User: The target is a DUF2004 domain-containing protein from Planctomycetota.

Target sequence: MNANLIETARRSILSAGIQSEDYPGIGLFVSHHIDELPADYWMNQTGTAKPSADAILNLLEAMEIDDEEADLDEEGEMVIDFTLPGEATQYLLSVTLDSDGQVSDIDMES

Starting nanobody, numbered sequentially along the chain: QVQLQESGGGLVQAGGSLRLSCAASGNIFSRGTMGWYRQAPGKEREFVAAIAFASDTLYADSVKGRFTISRDNAKNTVYLQMNSLKPEDTAVYYCASKRRRYWGQGTQVTVSS

In silico complex, binder last:
Amino acid sequence: MNANLIETARRSILSAGIQSEDYPGIGLFVSHHIDELPADYWMNQTGTAKPSADAILNLLEAMEIDDEEADLDEEGEMVIDFTLPGEATQYLLSVTLDSDGQVSDIDMES
Amino acid sequence: QVQLQESGGGLVQAGGSLRLSCAASGNIFSRGTMGWYRQAPGKEREFVAAIAFASDTLYADSVKGRFTISRDNAKNTVYLQMNSLKPEDTAVYYCASKRRRYWGQGTQVTVSS
């Protein structure tokens, strides 16, 4: 898998942030998980029971896809999925990259 | 292919209410965030509200407390209840799904003073 595309996608989440109106899924992902995951999860992952939004977004891990597979959407664009460590959630932050390698969407997905 | 169909727009007096609906159809059902955006004449399209599949919601500051977004995942339908409408809410309202790739044709909301 192309490590440069993964890092581009990760940076796009962090750069847009929870106040992004173009990508409201970022803020929704953070607010959902602050409310739903237990304090000891956050303590273990971040060192505090009440992490900041940035601390949560920095925990995101790209889901591993072996080299023989590409995660493409219905339109043929590449999708890179991120989630929280430890299989803590069914939800994803998904970054869609267009054919030019530019980020075209970031959304909270199931 | 996914298609979004807005309905419920119209002309309403300031202080009034409208309820917009957005029905999704087609082969693909998004499990992502659904949103409402609006575009007034001569302005850029702006965010109004969004709702996650898990039903968490987010609102633009200008509509908080007046608008309520909800969804019925079994019907693939999203609603926008608009109360206490103001003339500045006049716009074409668009429903959007998944990656903002799927947009409806829009429904006109006109709030007269």
């Amino acid at each position: 898998m192309n490590a440069n595309l993964i890092e581009t996608a990760r940076r796009s989440i962090l750069s847009a942030g929870i106040q992004s109106e173009d990508y409201p899924g970022i803020g929704l992902f953070v607010s959902h998980h602050i409310d739903e995951l237990p304090a000891d999860y956050w303590m273990n992952q971040t060192g505090t029971a009440k992490p900041s939004a940035d601390a949560i977004l920095n925990l995101l891990e790209a889901m591993e896809i072996d080299d023989e597979e590409a995660d493409l959407d219905e339109e043929g664009e590449m999708v890179i999925d991120f989630t929280l460590p430890g299989e803590a959630t069914q939800y994803l932050l998904s970054v869609t990259l267009d054919s030019d390698g530019q980020v075209s969407d970031i959304d909270m997905e199931s | 292919q996914v298609q979004l169909q807005e309905s419920g727009g119209g002309l309403v007096q300031a202080g009034g209410s409208l309820r917009l609906s957005c029905a999704a159809s087609g082969n693909i059902f998004s499990r992502g965030t659904m949103g409402w955006y609006r575009q007034a004449p001569g302005k850029e399209r702006e965010f109004v509200a969004a709702i996650a599949f898990a039903s968490d919601t987010l609102y633009a500051d200008s509509v908080k407390g007046r608008f309520t977004i909800s969804r019925d995942n079994a019907k693939n339908t999203v609603y926008l209840q608009m109360n206490s409408l103001k003339p500045e809410d006049t716009a074409v309202y668009y429903c959007a799904s998944k990656r903002r790739r799927y947009w409806g044709q829009g429904t006109q909301v006109t709030v007269s003073s």

All structures and outcomes here come from computational prediction, so real binding may differ.

Would you label G32H+T57I a gain, a loss or neutral for binding?

Model: A predicted loss. The binder's G32, in CDR1, only grazes target D107, M108 and E109, and its T57, in CDR2, skims target L28. With both mutations, the model cannot place the binder reliably. Histidine adds bulk and isoleucine removes a hydroxyl, but either could be responsible. The starting design remains the parent.

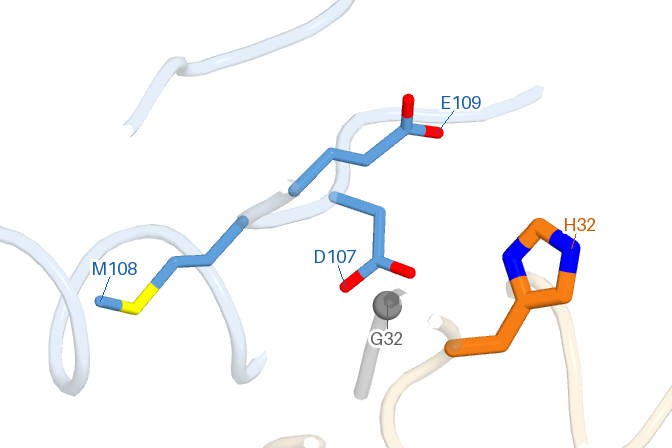
G32H near target D107, M108 and E109, with the old side chain gray, the new one orange and the target's residues blue. The close-ups each come from a single predicted structure, whose polar contacts are dashed; some don't hold up in repeat predictions, and the text doesn't count them.

User: What verdict would you give A54S?

Model: Very favourable: predicted binding rises sharply, and this variant becomes the parent. Serine adds a small hydroxyl in CDR2, yet rests against target Y91 just as alanine does. Elsewhere, the binder's D56 comes near the like-charged target D35, and its R99 loses a backbone hydrogen bond to target D105. These contacts do not explain the gain.

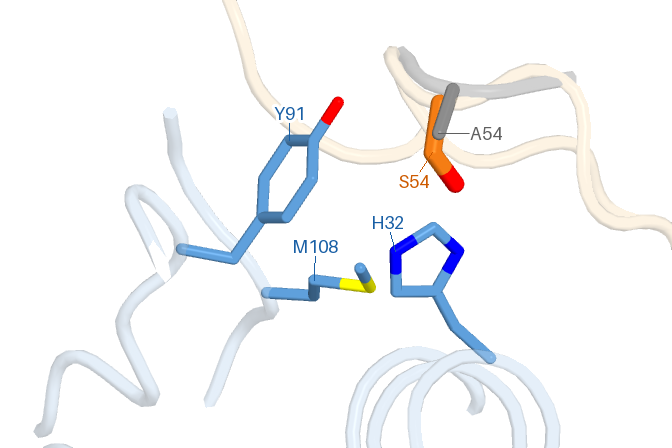
A54S with target H32, Y91 and M108.

User: If we make T33E, do we lose affinity?

Model: Yes, predicted affinity falls steeply. The binder's T33, in CDR1, hydrogen-bonds to target D107 through both backbone and side chain. With glutamate, no dependable binding pose emerges. Trading a hydroxyl for a negative charge beside an aspartate may be more than this particular parent can accommodate.

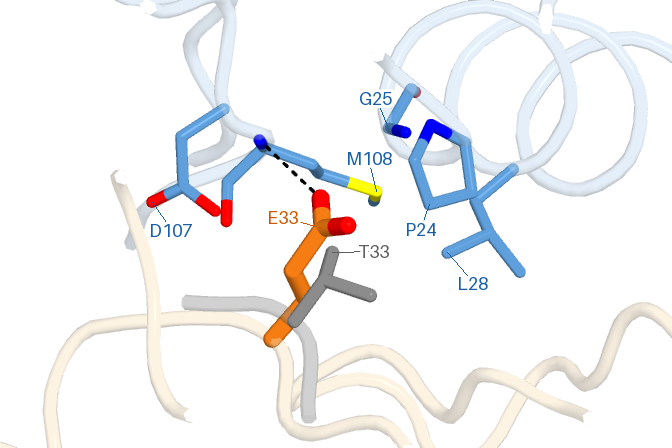
T33E with target P24, G25, L28, D107 and M108.

User: Does F53P+K98S hold on to the target more tightly?

Model: Yes, its modelled grip tightens, and both mutations are carried forward. In CDR2, F53 leans on target S110, whereas proline lies along M108, E109 and S110, and the binder's A52 now reaches M108 too. In CDR3, K98 only brushes target D105 and E109, while serine hydrogen-bonds to D105.

The compact side chains may let the binder settle closer to these strands, though their contributions cannot be separated. The gain comes despite the binder's R101 losing its salt bridge to target D73, and its Y102 a hydrogen bond to target E75.

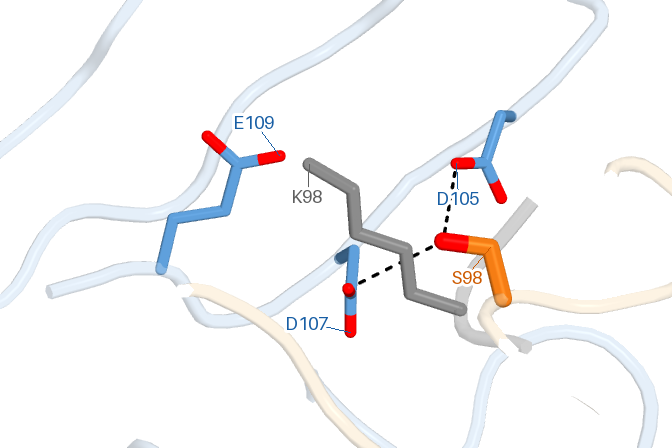
K98S with target D105, D107 and E109.

User: Could A50T+D56Y boost binding?

Model: No, it is expected to reduce binding greatly. Both CDR2 positions face helical parts of the target: A50 sits on target P24, and D56 touches and hydrogen-bonds to target H32. The variant has no convincing docked structure. Both replacements are larger, so crowding is plausible at either site.

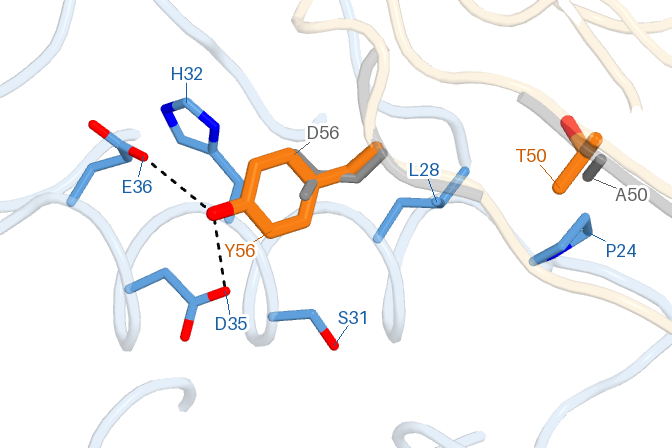
A50T+D56Y with target P24, L28, S31, H32, D35 and E36.

User: Is S54P a gain, a loss or neutral?

Model: A large predicted loss. In the parent, the binder's S54 nestles against target H32 and Y91; with proline, the binder's position becomes uncertain. Proline removes both the hydroxyl and the backbone NH, and straight after P53 it may force CDR2 into a less suitable shape.

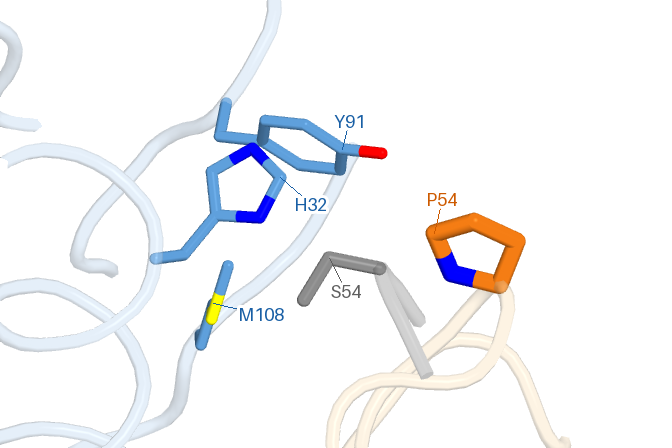
S54P with target H32, Y91 and M108.

User: How would you judge S30Q?

Model: Neutral; computed binding is essentially flat. Serine and glutamine at this CDR1 position both make only glancing contact with target S110, suggesting that it lies at the rim. The binder's R31 gains a salt bridge to target E109 without clear benefit, so the parent stays.

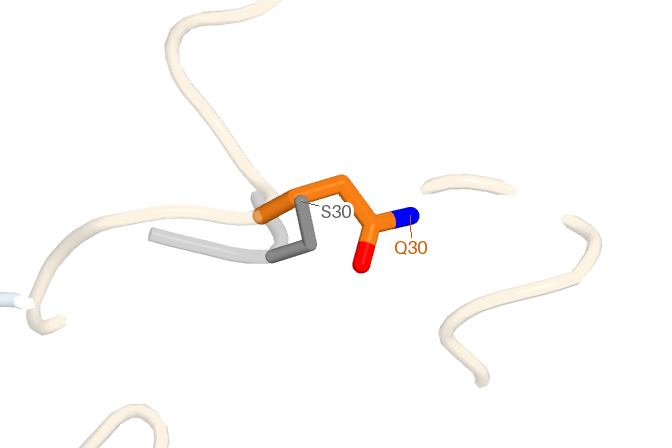
S30Q, with no target residue close enough to be drawn.

User: Does T33H+S98R cost us affinity?

Model: Yes, a great deal of predicted affinity. The mutations replace the binder's hydroxyls that bond to target D107 and D105, respectively, and the model finds no trustworthy pose. Arginine might seem suited to this acidic surface, but it and histidine both need more room than the residues they replace. Either could drive the loss.

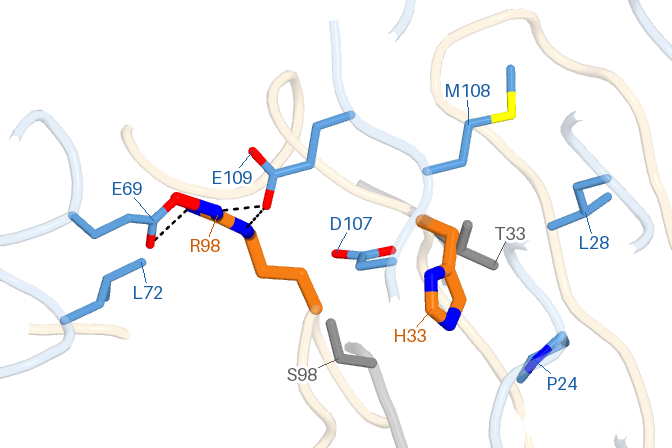
T33H+S98R with nearby target residues including P24, L28, D107, M108 and E109.

User: Is the grip any tighter with T33E+D56T?

Model: Seemingly not; the predicted grip stays similar, and the parent is kept. This time E33 finds a place. Instead of threonine's bonds to target D107, it hydrogen-bonds to the backbone of target G25 and M108, pairs its own backbone with M108, and lies against L28 and D107. T56 still touches target H32 but lacks aspartate's hydrogen bond to it.

The binder's S54 now bonds to H32 and its R99 meets target V79, while its Y37 lets go of the target E21 backbone. Whether glutamate fits at position 33 apparently depends on the surrounding sequence.

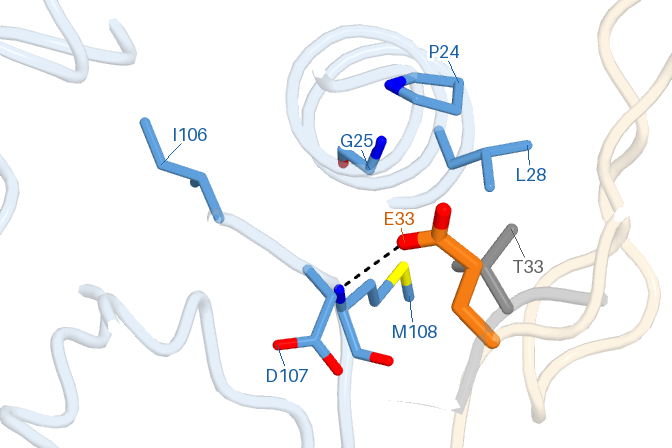
T33E with target P24, G25, L28, I106, D107 and M108.

User: Might A50T alone strengthen binding?

Model: No, it likely weakens predicted binding severely. Threonine still sits on target P24, and the binder's T33 gains packing against target D107, but the framework pulls away: the binder's F47 leaves target E21 and P24, and its Y37 loses the bond to the E21 backbone. The branched side chain probably acts as a wedge where alanine fits snugly. That could be enough to account for A50T+D56Y as well.

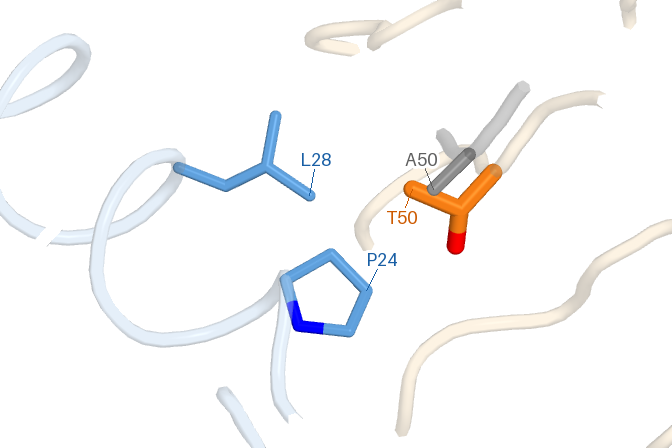
A50T with target P24 and L28.

User: How do you label I51F+A52M: gain, loss or neutral?

Model: A heavy loss in the prediction. In CDR2, I51 has little contact with target L28, while A52 tucks against target L28 and M108. The variant cannot be docked with confidence. Methionine may overfill that hydrophobic space, or phenylalanine may distort the loop; the pair does not tell us which.

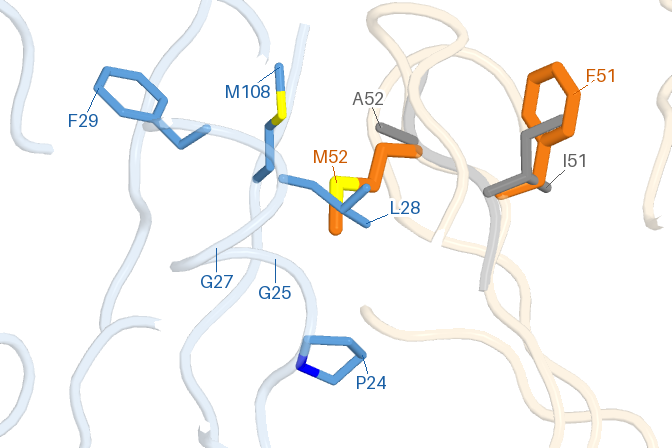
I51F+A52M laid onto the parent's pose, with target P24, G25, G27, L28, F29 and M108.

User: What is your verdict on S54I+R101K?

Model: Very unfavourable; modelled binding drops sharply. In CDR3, R101 hardly reaches target D105, whereas lysine forms salt bridges with target D73, E75 and E77. The binder's R100 also engages target D22. Isoleucine keeps serine's contacts with target H32 and Y91, but the binder's A52 and P53 both leave target M108, and P53 leaves E109.

Isoleucine's bulk may lift CDR2 off the strand, although neither mutation is isolated. The new salt bridges do not rescue the variant.

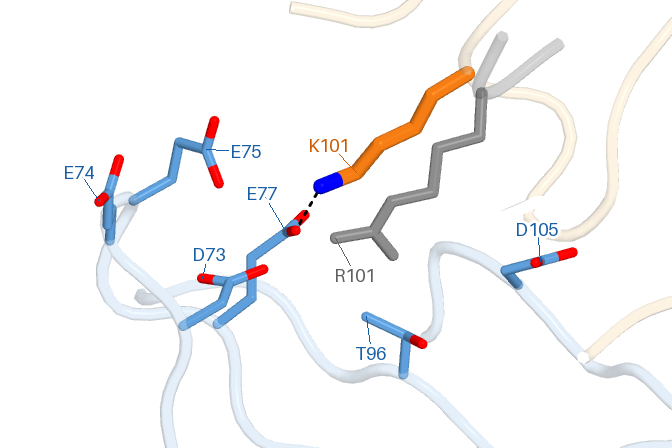
R101K with target D73, E74, E75, E77, T96 and D105.

User: Would T33Y+R99Y lower affinity?

Model: Yes, computed affinity falls a long way. Tyrosine replaces the binder's T33, bonded to target D107, and its R99, a CDR3 residue only loosely touching target D105. No stable placement is predicted. A ring may be too large at position 33, and losing a positive charge near an acidic surface could also hurt.

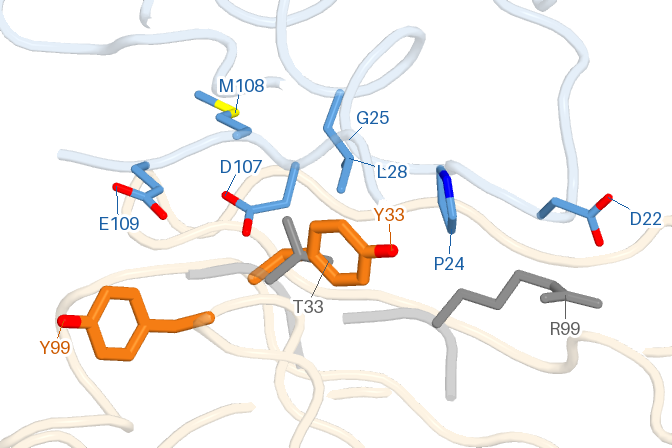
T33Y+R99Y with nearby target residues including D22, P24, L28, D107 and E109.

User: Does T33Y+T57V cling more tightly?

Model: Seemingly not; its predicted grip is far looser, and the pose is unresolved. The binder again gives up T33, its link to target D107, while valine replaces the similarly shaped T57, which is marginally in contact with target L28. The shared tyrosine is the natural suspect, though it has not been tested alone.

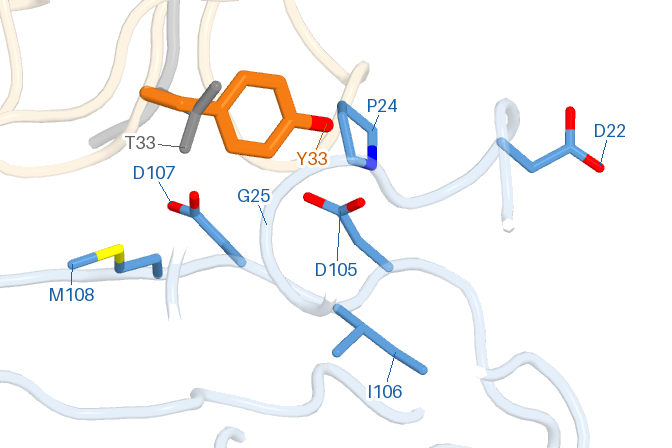
T33Y with target D22, P24, G25, D105, I106, D107 and M108.

User: Could T33M+D56W improve binding?

Model: No, binding is expected to be much weaker. The binder's T33 and D56 supply hydrogen bonds to target D107 and H32, and with larger, more hydrophobic replacements the model settles on no credible arrangement. Methionine is a poor hydrogen-bond partner and tryptophan demands space, so either may contribute.

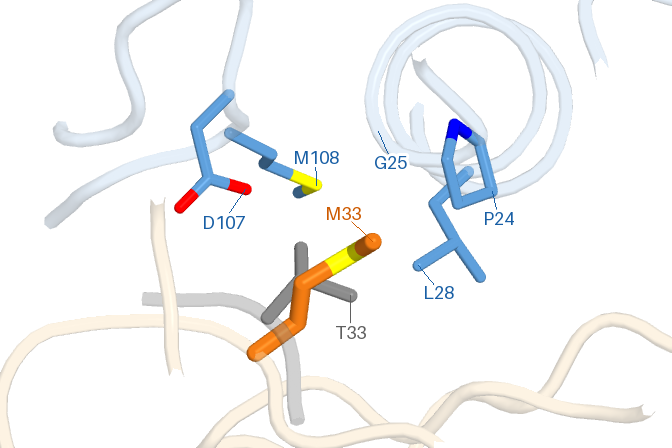
T33M with target P24, G25, L28, D107 and M108.

User: Gain, loss or neutral for L58K?

Model: Neutral, by prediction, so leucine stays. This CDR2 leucine covers target P24 and L28. Lysine gives up P24, keeps L28 and hydrogen-bonds to the backbone of target I18 and S20. Its long carbon chain and charged tip seem to trade some packing for polar contacts about evenly.

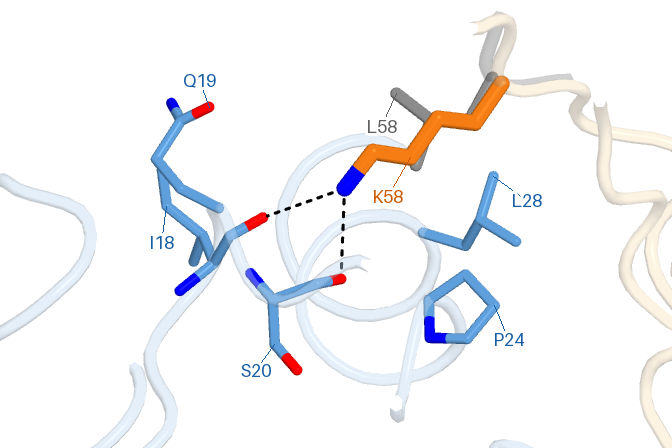
L58K with target I18, Q19, S20, P24 and L28.

User: How would you rate R31Q+D56L?

Model: Unfavourable; predicted binding goes down. In CDR1, glutamine keeps arginine's backbone pairing with target S110 but drops the charge. Leucine spreads over target L28, S31 and H32 but cannot make aspartate's hydrogen bond to H32, and the binder's P53 slips off target S110.

CDR3 gains contacts with target D22, E75 and D105, to no net benefit. The lost charge or the lost hydrogen bond could underlie the decline.

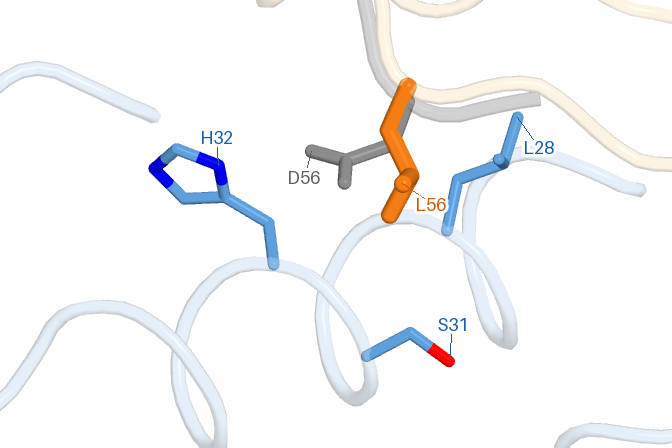
D56L with target L28, S31 and H32.

User: If we make T33E+R100K, does affinity fall?

Model: No, predicted affinity rises, and this variant becomes the parent. E33 again swaps threonine's bonds to target D107 for bonds to the backbone of target G25 and M108, resting on L28 and D107 despite the latter's like charge. In CDR3, R100 has no consistent partner, whereas lysine forms a salt bridge with target D105 and a hydrogen bond to the D22 backbone.

The binder's R99 gains contact with target V79 and a backbone hydrogen bond to D107, and its R101 pairs with target D73. Its R31 and Y37 lose their bonds to target S110 and E21. A better anchored CDR3 may complement the glutamate, but neither mutation can take sole credit.

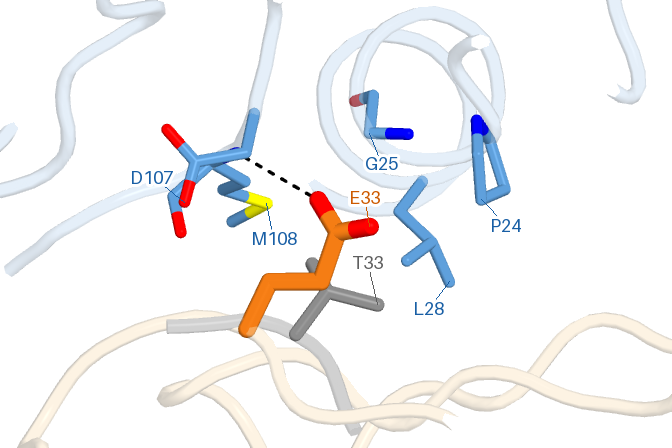
T33E with target P24, G25, L28, D107 and M108.

User: Does S54P+D56V hold the target more firmly?

Model: Seemingly not; the modelled grip loosens, and the parent stays. Proline keeps serine's contacts with target H32 and Y91. Valine touches target L28, H32 and M108 but forfeits aspartate's hydrogen bond to H32. The binder's R31 regains a backbone bond to target S110, yet its P53 comes away from target Y91, M108 and E109. A reshaped CDR2 would fit the earlier S54P result, though valine may share the blame.

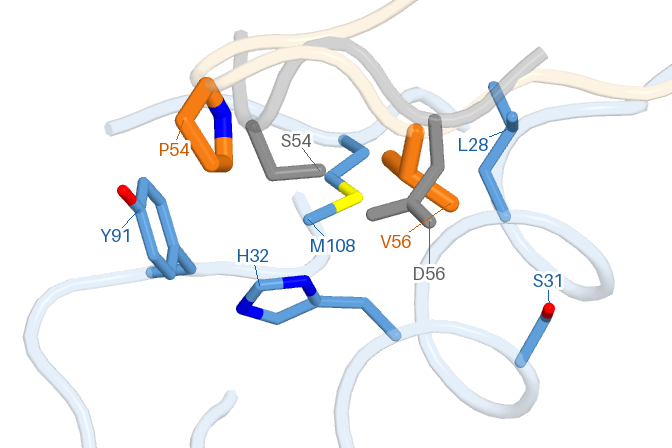
S54P+D56V with target L28, S31, H32, Y91 and M108.

User: Which design is best overall, and what does this target want from a binder?

Model: The best carries T33E+F53P+A54S+K98S+R100K. It is predicted to bind far better than the start, with a confidently modelled interface.

Its sequence: QVQLQESGGGLVQAGGSLRLSCAASGNIFSRGEMGWYRQAPGKEREFVAAIAPSSDTLYADSVKGRFTISRDNAKNTVYLQMNSLKPEDTAVYYCASSRKRYWGQGTQVTVSS

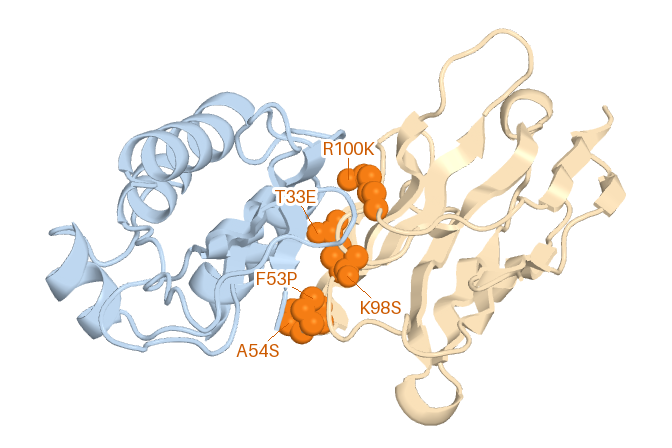
The whole final complex, with the target pale blue, the binder pale orange and the side chains that differ from the start as orange spheres.

The predictions favour a compact CDR2 lying close to the target. That means alanine at binder positions 50 and 52, against target P24, L28 and M108; proline at 53, along target Y91 and M108 to S110; and serine at 54, beside target H32 and Y91. The binder's D56 supplies a hydrogen bond to H32, while its F47 and L58 add hydrophobic contact around target P24 and L28. Lysine is tolerated at 58.

Binder position 33 favours a hydrogen-bonding side chain: threonine for target D107 or, in a suitable background, glutamate for the backbone of G25 and M108. In CDR3, the predictions favour positive residues facing the acidic surface, with K100 at target D105 and R101 at D73, supported by R99 against V79 and D107. The small S98 accompanies one gain, though it is not a main contact in the best design.

They disfavour threonine at binder position 50 and proline at 54. Variants with rings or methionine at 33, more bulk at 51 and 52 or at 54, or hydrophobic residues at 56 also fare poorly, though always with two mutations at once. Extra salt bridges alone are no assurance of better predicted binding, especially when CDR2 loses its close fit.